Engineer: A leucine in a loop stands out at this site, a hydrophobic handhold beside the strands of a bacterial flavin reductase-like domain-containing protein.

The target is: MGHFVTGVTVITTKDRAGSAFGLTANAFASLSLDPPLVLVCIDKSVQCYSCFEESKLFAANILSEEQEEISKRFATKGIEKFAGLEWRISEHGLALLNGAIGCIECKIVQVHDGGDHTIMVGEILRAAASGDRPLLFFQGKYYRLP

The starting minibinder, 71 residues long, is: GMIDELYELFKNDPKEFLKVARKLAKEYYGEDMAFAIIQYMEFFVLAAKNGSSEVDEEKFRRFMRIFFGDS

The predicted pose of the binder on its target:
């Protein structure tokens, strides 16, 4: 996998009170066209892990080339991840990051034990795309399309 | 043109669209970069499958121009 360039995704979810949480994801992939399914692998040690179980919801925010700092912020523990950002709450109560090239809102329909991670299968509730240039990542560094 | 043909495939035969898009991504960008681009193409197909108005013809064409270039 060190030979492949990837996109960068921030996964957002919420707790029972409706507070938003998020993290930069290591693995996000399409799974099925019919029904429309994606998967994400969530480290069991993340602070917001229980939020996935409580809400049964997540959004995948696919970052634009302008959002490198957002990627770094959501990969850092112990900081105010949402402070000073432009974002909005969706009809499903999920944080959607403004400027993302796409946002995919999902209900969690399956969970599978993956050792130190949980594989969460999401069925797409709503998706949106902006038509902007993506943030890319390769061998620990950020890139843009040529 | 190519983008018109891609849009028709995207609408009518998403599996064939992904096959063609994969070939184009490899040709334009090489194997390593194509991986990321193919993932985005799968996202667009999934979004359209859900009938989201947020992935319309104008946005699709903009994405194709960004990835496969025509100005």
């Amino acid at each position: 996998m060190g030979h492949f360039v990837t996109g960068v995704t921030v996964i957002t979810t919420k707790d029972r009170a409706g507070s938003a949480f998020g993290l930069t994801a290591n693995a996000f992939a399409s799974l099925s066209l019919d029904p429309p399914l994606v998967l994400v692998c969530i480290d069991k040690s993340v602070q917001c892990y229980s939020c996935f179980e409580e809400s049964k919801l997540f959004a995948a925010n696919i970052l634009s080339e302008e959002q490198e700092e957002i990627s770094k912020r959501f990969a850092t523990k112990g900081i105010e991840k949402f402070a000073g950002l432009e974002w909005r709450i969706s009809e499903h109560g999920l944080a959607l990051l403004n400027g993302a090239i796409g946002c995919i809102e999902c209900k969690i329909v399956q969970v599978h034990d993956g050792g130190d991670h949980t594989i969460m299968v999401g069925e797409i509730l709503r998706a949106a795309a902006s038509g902007d240039r993506p943030l890319l990542f390769f061998q620990g560094k950020y890139y843009r399309l040529p | 043109g190519m983008i018109d043909e891609l849009y028709e495939l995207f609408k009518n035969d998403p599996k064939e669209f992904l096959k063609v898009a994969r070939k184009l991504a490899k040709e334009y960008y090489g194997e390593d970069m194509a991986f990321a681009i193919i993932q985005y193409m799968e996202f667009f197909v999934l979004a359209a499958k859900n009938g989201s108005s947020e992935v319309d013809e104008e946005k699709f064409r903009r994405f194709m121009r960004i990835f496969f270039g025509d100005s």

How does it sit?

Analyst: Its third helix runs from the target's Val5 across the strands to that leucine, Leu33, while its fourth lies along the loop around Gly131. Every structure and binding effect here comes from computation, not experiment.

Engineer: Each trial alters the best design so far. True or false: with Val45→Phe + Lys59→Arg, binding weakens.

Analyst: True, it is predicted to bind less well. Phe45 meets target Leu33 as valine does, but Arg59 only grazes target Ala129 and Ser130. The binder's Glu54 also loses its salt bridge to target Arg126.

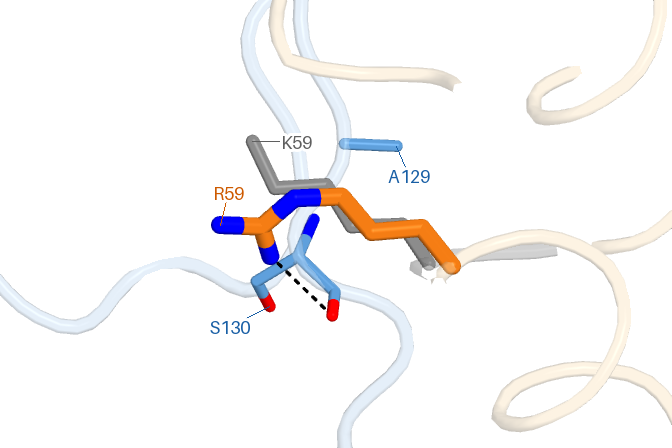
Lys59→Arg near target Ala129 and Ser130, with the old side chain gray, the new one orange and the target blue. Only one of the repeated predictions is pictured each time, with dashes for its possible hydrogen bonds; the text counts only contacts that most of the models share.

Engineer: Consider Leu46→Asn + Lys59→Ile. Does that raise, lower or preserve binding?

Analyst: It roughly preserves predicted binding. Asn46 gives up target Pro36 but keeps Leu33 and Ile124 and hydrogen-bonds to Ser30, which may compensate. Ile59 rests on target Ala129 as lysine does.

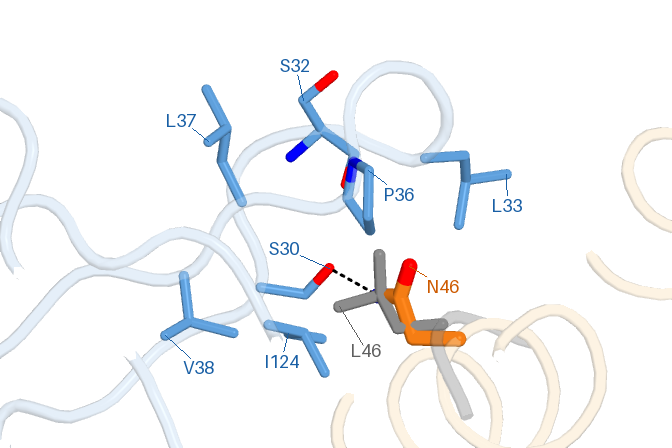
Leu46→Asn among target Ser30, Leu33, Pro36 and Ile124.

Engineer: Imagine a version differing only by Leu46→Ser + Arg62→Tyr. How does its affinity compare?

Analyst: Predicted affinity is far lower, and no reliable pose emerges. Serine may be too short to cover target Leu33 and Ile124, but replacing the arginine against target Gly131 could also be responsible.

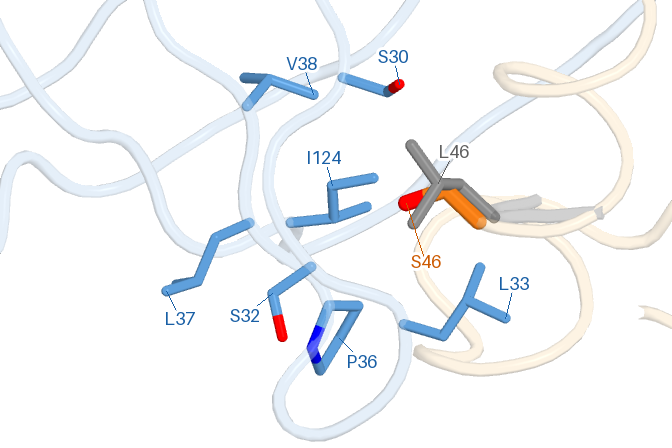
Leu46→Ser, overlaid on the earlier pose, by target Leu33, Pro36 and Ile124.

Engineer: Briefly, what is the expected effect of Tyr40→Ile + Ser52→Met?

Analyst: Little change is expected. Ile40 keeps target Ile101 and Pro134 but loses Ile62 and the hydrogen bond to Leu135's backbone. Met52 trades a bond to target Ala127's backbone for packing against Arg126 and Ala127.

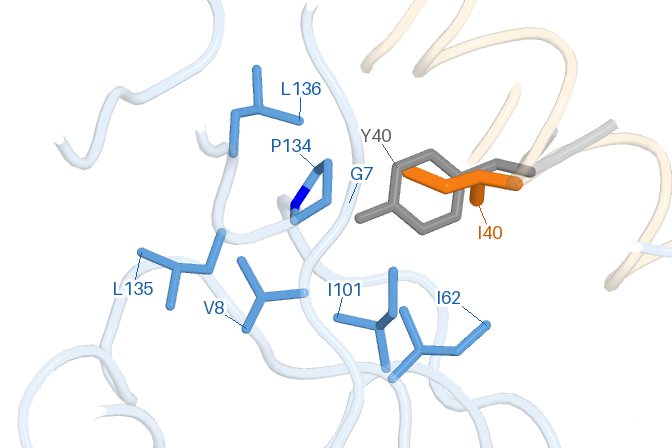
Tyr40→Ile by target Ile62, Ile101, Pro134 and Leu135.

Engineer: How's binding affected by Met33→Leu + Leu46→Phe?

Analyst: Hardly at all, in the model. The binder's Leu33 keeps target Val5 and swaps Leu136 for Pro146. Phe46 additionally reaches target Ser32 and Val38, but the binder's Val45 and Lys49 lose contacts, perhaps offsetting that. The starting design still leads.

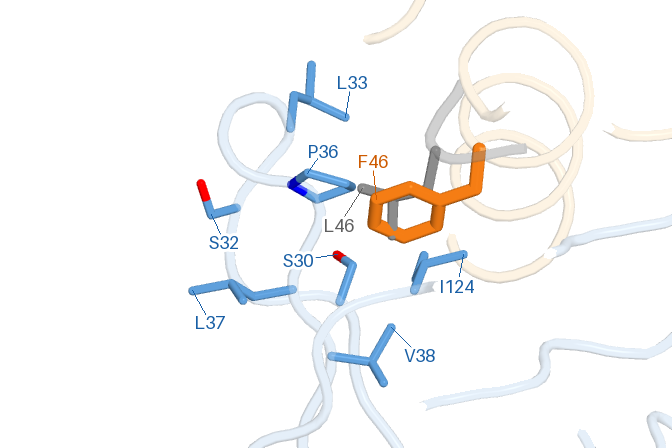
Leu46→Phe among target Ser32, Leu33, Val38 and Ile124.

Engineer: True or false: Tyr40→Phe + Asn50→Phe weakens binding.

Analyst: False, predicted binding improves, and both carry forward. Without the hydroxyl, Phe40 forfeits the bond to target Leu135 but adds Gly7 and Leu136 to its contacts with Ile62, Ile101 and Pro134. This nonpolar pocket plausibly suits a plain ring. Phe50 keeps target Pro36 and loses Ile124, and its share of the gain is unknown.

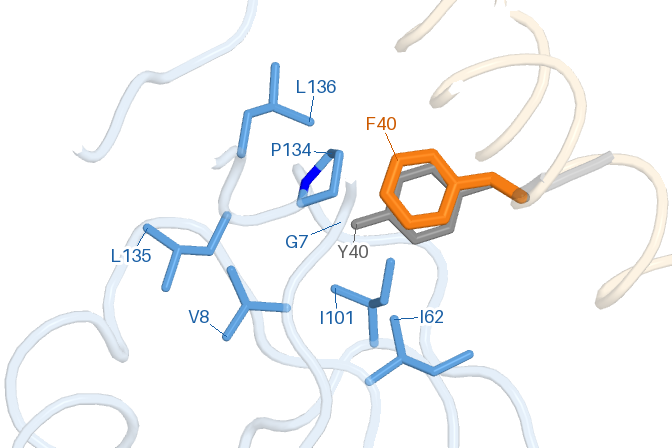
Tyr40→Phe among target Gly7, Ile62, Ile101, Pro134 and Leu136.

Engineer: Take Asp32→Gln + Phe50→Met. Does binding rise, fall or hold?

Analyst: It is predicted to rise, making this the best design so far. The longer Gln32 keeps the backbone bond to target Val5 and adds a hydrogen bond to His3's backbone. Flexible Met50 spans target Pro36 and Ile124, where the ring meets only Pro36. Either could help.

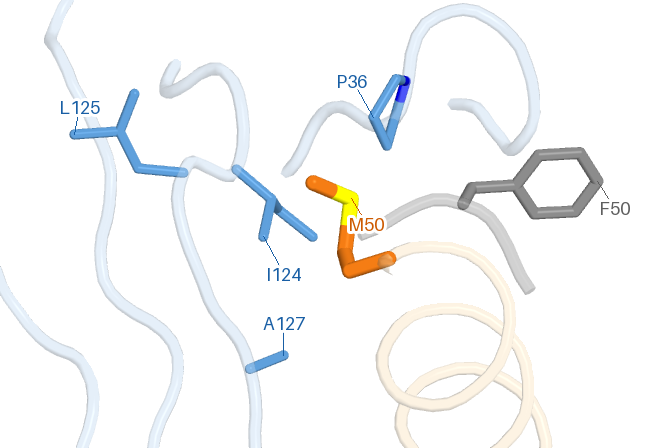
Phe50→Met by target Pro36 and Ile124, with the old binder overlaid on the new pose.

Engineer: Suppose only Phe40→Tyr + Met50→Asn differ. How does affinity compare?

Analyst: Computed affinity is lower. Tyr40 regains the bond to target Leu135 but loses Leu136, and Asn50 loses target Pro36. Hydrophobic coverage seems to matter more here than that bond.

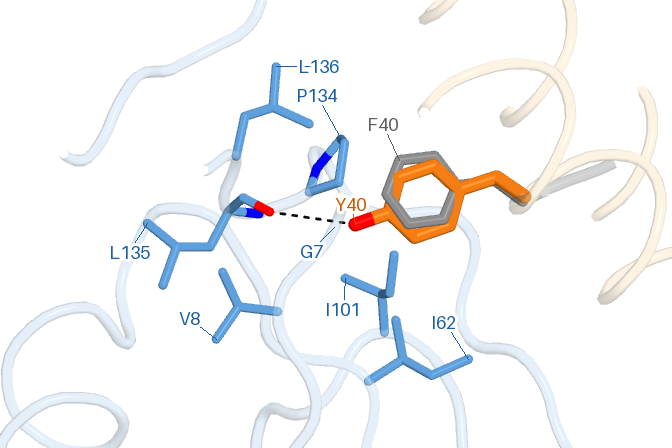
Phe40→Tyr by target Pro134, Leu135 and Leu136.

Engineer: In short, what should I expect from Leu46→Met + Phe63→Leu?

Analyst: Stronger predicted binding, so both stay. Met46 keeps target Leu33 and Ile124, exchanging Pro36 for Ser30 and Val38, while Leu63 shifts from target Gly131 to Asp132. The binder's Phe43 settles against target Gly102 and Ala129, and its Lys59 bonds to Gly131's backbone. The gain may lie in this wider repacking.

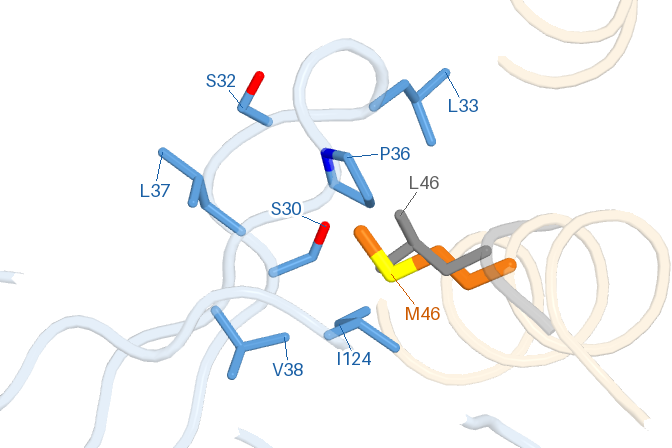
Leu46→Met among target Ser30, Leu33, Val38 and Ile124.

Engineer: What do Phe43→Leu + Met50→Phe do to binding?

Analyst: They weaken it in the model. Leu43 keeps target Ile104 and gains Phe28 but loses Ile62, Gly102 and Ala129, suggesting that it underfills the ring's space. Phe50 again misses target Ile124.

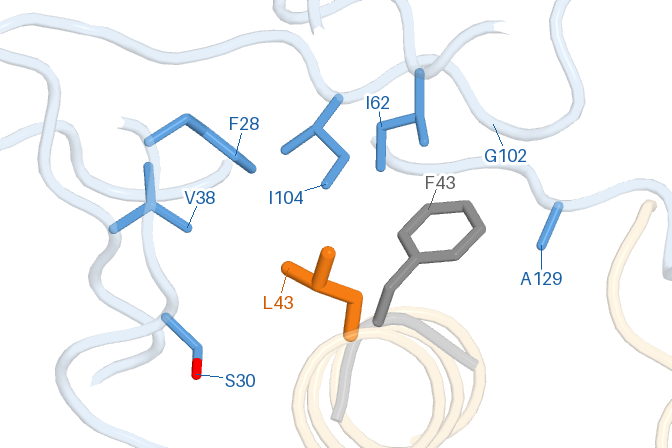
Phe43→Leu among target Phe28, Ile62, Ile104 and Ala129.

Engineer: True or false: Gln32→Arg + Ala47→Glu binds less well.

Analyst: True, far less well by prediction, with no dependable pose. Ala47 sits against target Ala127, where a larger, charged side chain may not fit. Arginine might also forfeit glutamine's bond to target His3.

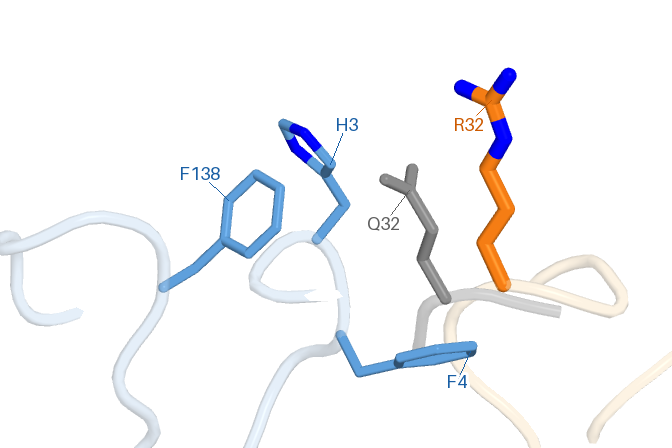
Gln32→Arg, overlaid on the earlier pose, near target His3 and Phe4.

Engineer: Consider Lys49→Arg + Met50→Leu. Is binding raised, lowered or preserved?

Analyst: Lowered, the model says. Arg49, like lysine, only brushes target Leu33 and Asp34. Leu50 keeps target Ile124 but misses Pro36, so hydrophobicity alone may not replace methionine's reach.

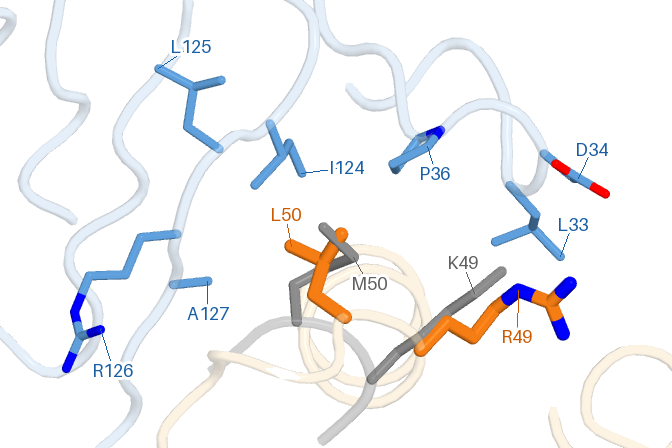
Met50→Leu and Lys49→Arg near target Leu33, Asp34, Pro36 and Ile124.

Engineer: Picture a version with just Glu31→Arg + Gly51→Ala. How does its affinity compare?

Analyst: Predicted affinity is much lower. Either residue at 31 merely skims target Phe4, and loop position 51 has no lasting target contact. The binder's Phe43 shifts off target Gly102 and Ala129, but contacts don't explain so large a drop.

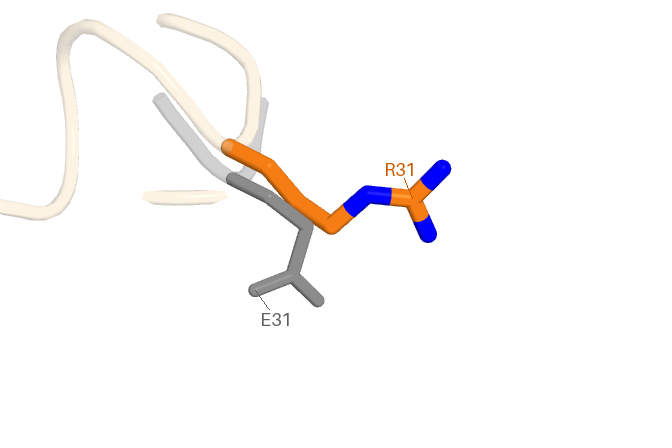
Glu31→Arg, with no target residue close enough to draw.

Engineer: What is the expected effect of Phe35→Thr + Ala47→Glu?

Analyst: Binding is expected to fall sharply, and the pose is unresolved. Threonine removes the ring lying on target Phe4 and Thr6. Both trials with Glu47 lose the pose, which casts suspicion on it without isolating it.

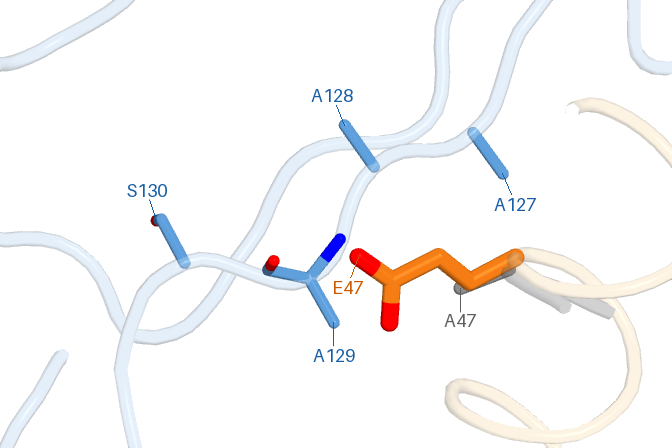
Ala47→Glu, overlaid on the earlier pose, beside target Ala127 and Ala129.

Engineer: How's binding affected by Gln32→His + Ile37→Glu?

Analyst: Very negatively in the prediction, which finds no trustworthy pose. Histidine may not reproduce the bond to target His3. Ile37 scarcely reaches target Leu145, so a charge there might instead disturb the binder's own packing.

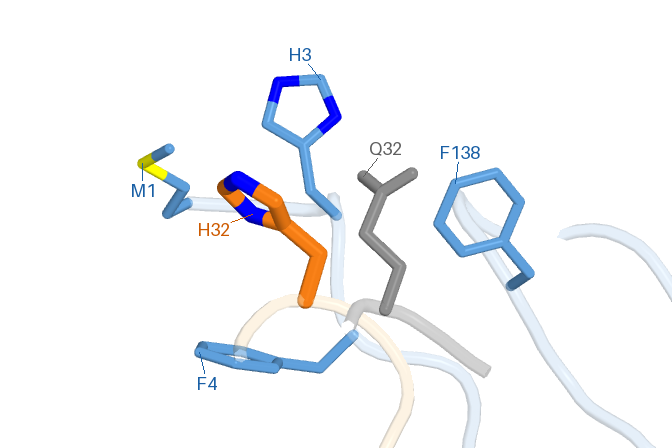
Gln32→His near target His3 and Phe4.

Engineer: True or false: Glu42→Asp + Ser53→Asn costs binding.

Analyst: True, predicted binding drops steeply, although Asp42 adds a hydrogen bond to the packing on target Ser30. Loop position 53 stays clear of the target. The binder's Lys59 loses its bond to target Gly131, but the size of the loss is unexplained.

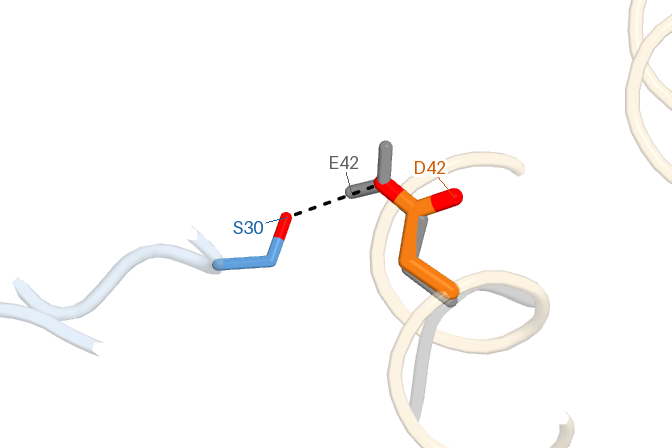
Glu42→Asp beside target Ser30.

Engineer: Take Gln32→Asp + Met50→Asn. Does binding rise, fall or hold?

Analyst: It falls a long way in the model. Asp32 keeps the backbone bond to target Val5 but loses His3, and Asn50 keeps target Pro36 but loses Ile124. Both starting residues appear too short to span their patches.

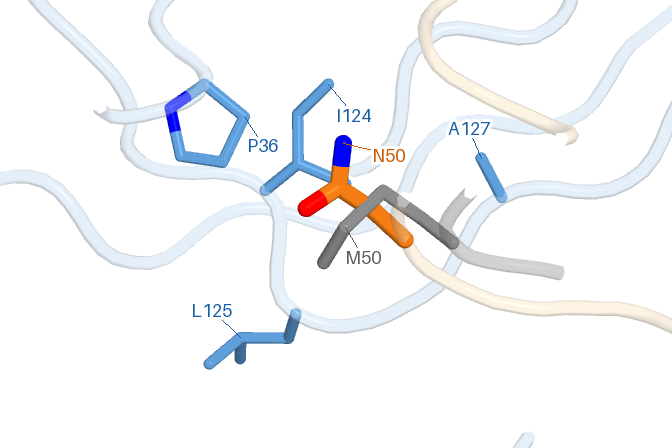
Met50→Asn by target Pro36 and Ile124.

Engineer: Imagine only Lys59→Asn + Ile66→Val. How does affinity compare?

Analyst: It is predicted to be lower. Asn59 loses the bond to target Gly131, and Val66 keeps target Arg133 but loses Asp132. Shortening these side chains probably loosens the fourth helix's hold on the loop.

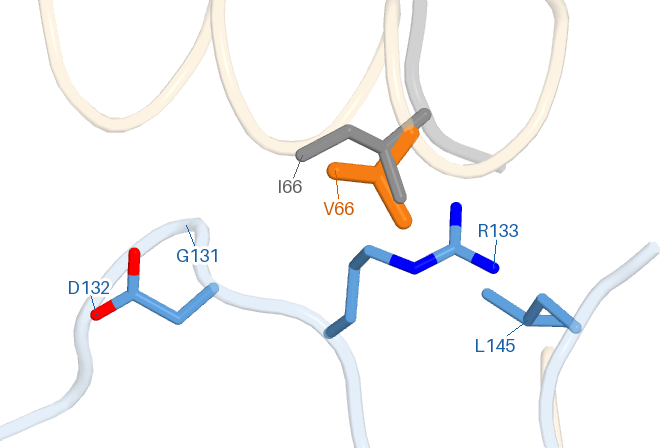
Ile66→Val near target Asp132 and Arg133.

Engineer: Which design is best overall?

Analyst: The one carrying Asp32→Gln + Tyr40→Phe + Leu46→Met + Asn50→Met + Phe63→Leu. It is predicted to bind far better than the start, with a confidently modelled interface.

Its sequence is: GMIDELYELFKNDPKEFLKVARKLAKEYYGEQMAFAIIQFMEFFVMAAKMGSSEVDEEKFRRLMRIFFGDS

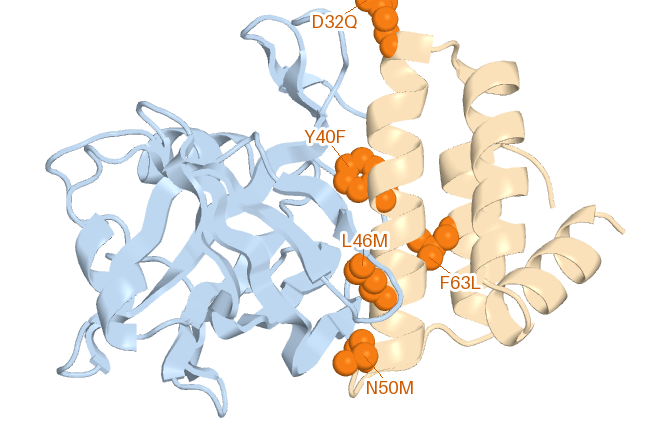
The final complex, target pale blue and binder pale orange, with side chains that differ from the start as orange spheres.

Engineer: So what does this target want from a binder?

Analyst: The predictions favor a largely hydrophobic helix face. Binder Phe40 and Phe43 supply rings for the surface around target Ile62, Ile101 and Ile104. Flexible methionines at binder 46 and 50 cover target Leu33, Val38, Pro36 and Ile124, though 46 appears tolerant, and a small Ala47 fits against target Ala127. At one end, binder Gln32 and Ala36 bond to the backbone at target His3 and Val5, with binder Phe35 on target Phe4. Binder Lys59, Leu63 and Ile66 hold the target's Gly131 loop.

The predictions disfavor glutamate at binder 37 or 47, shrinking 35 or 43, and replacing Gln32 or Met50, and an added hydrogen bond guarantees no gain. Since substitutions come in pairs, each single-position preference remains an inference.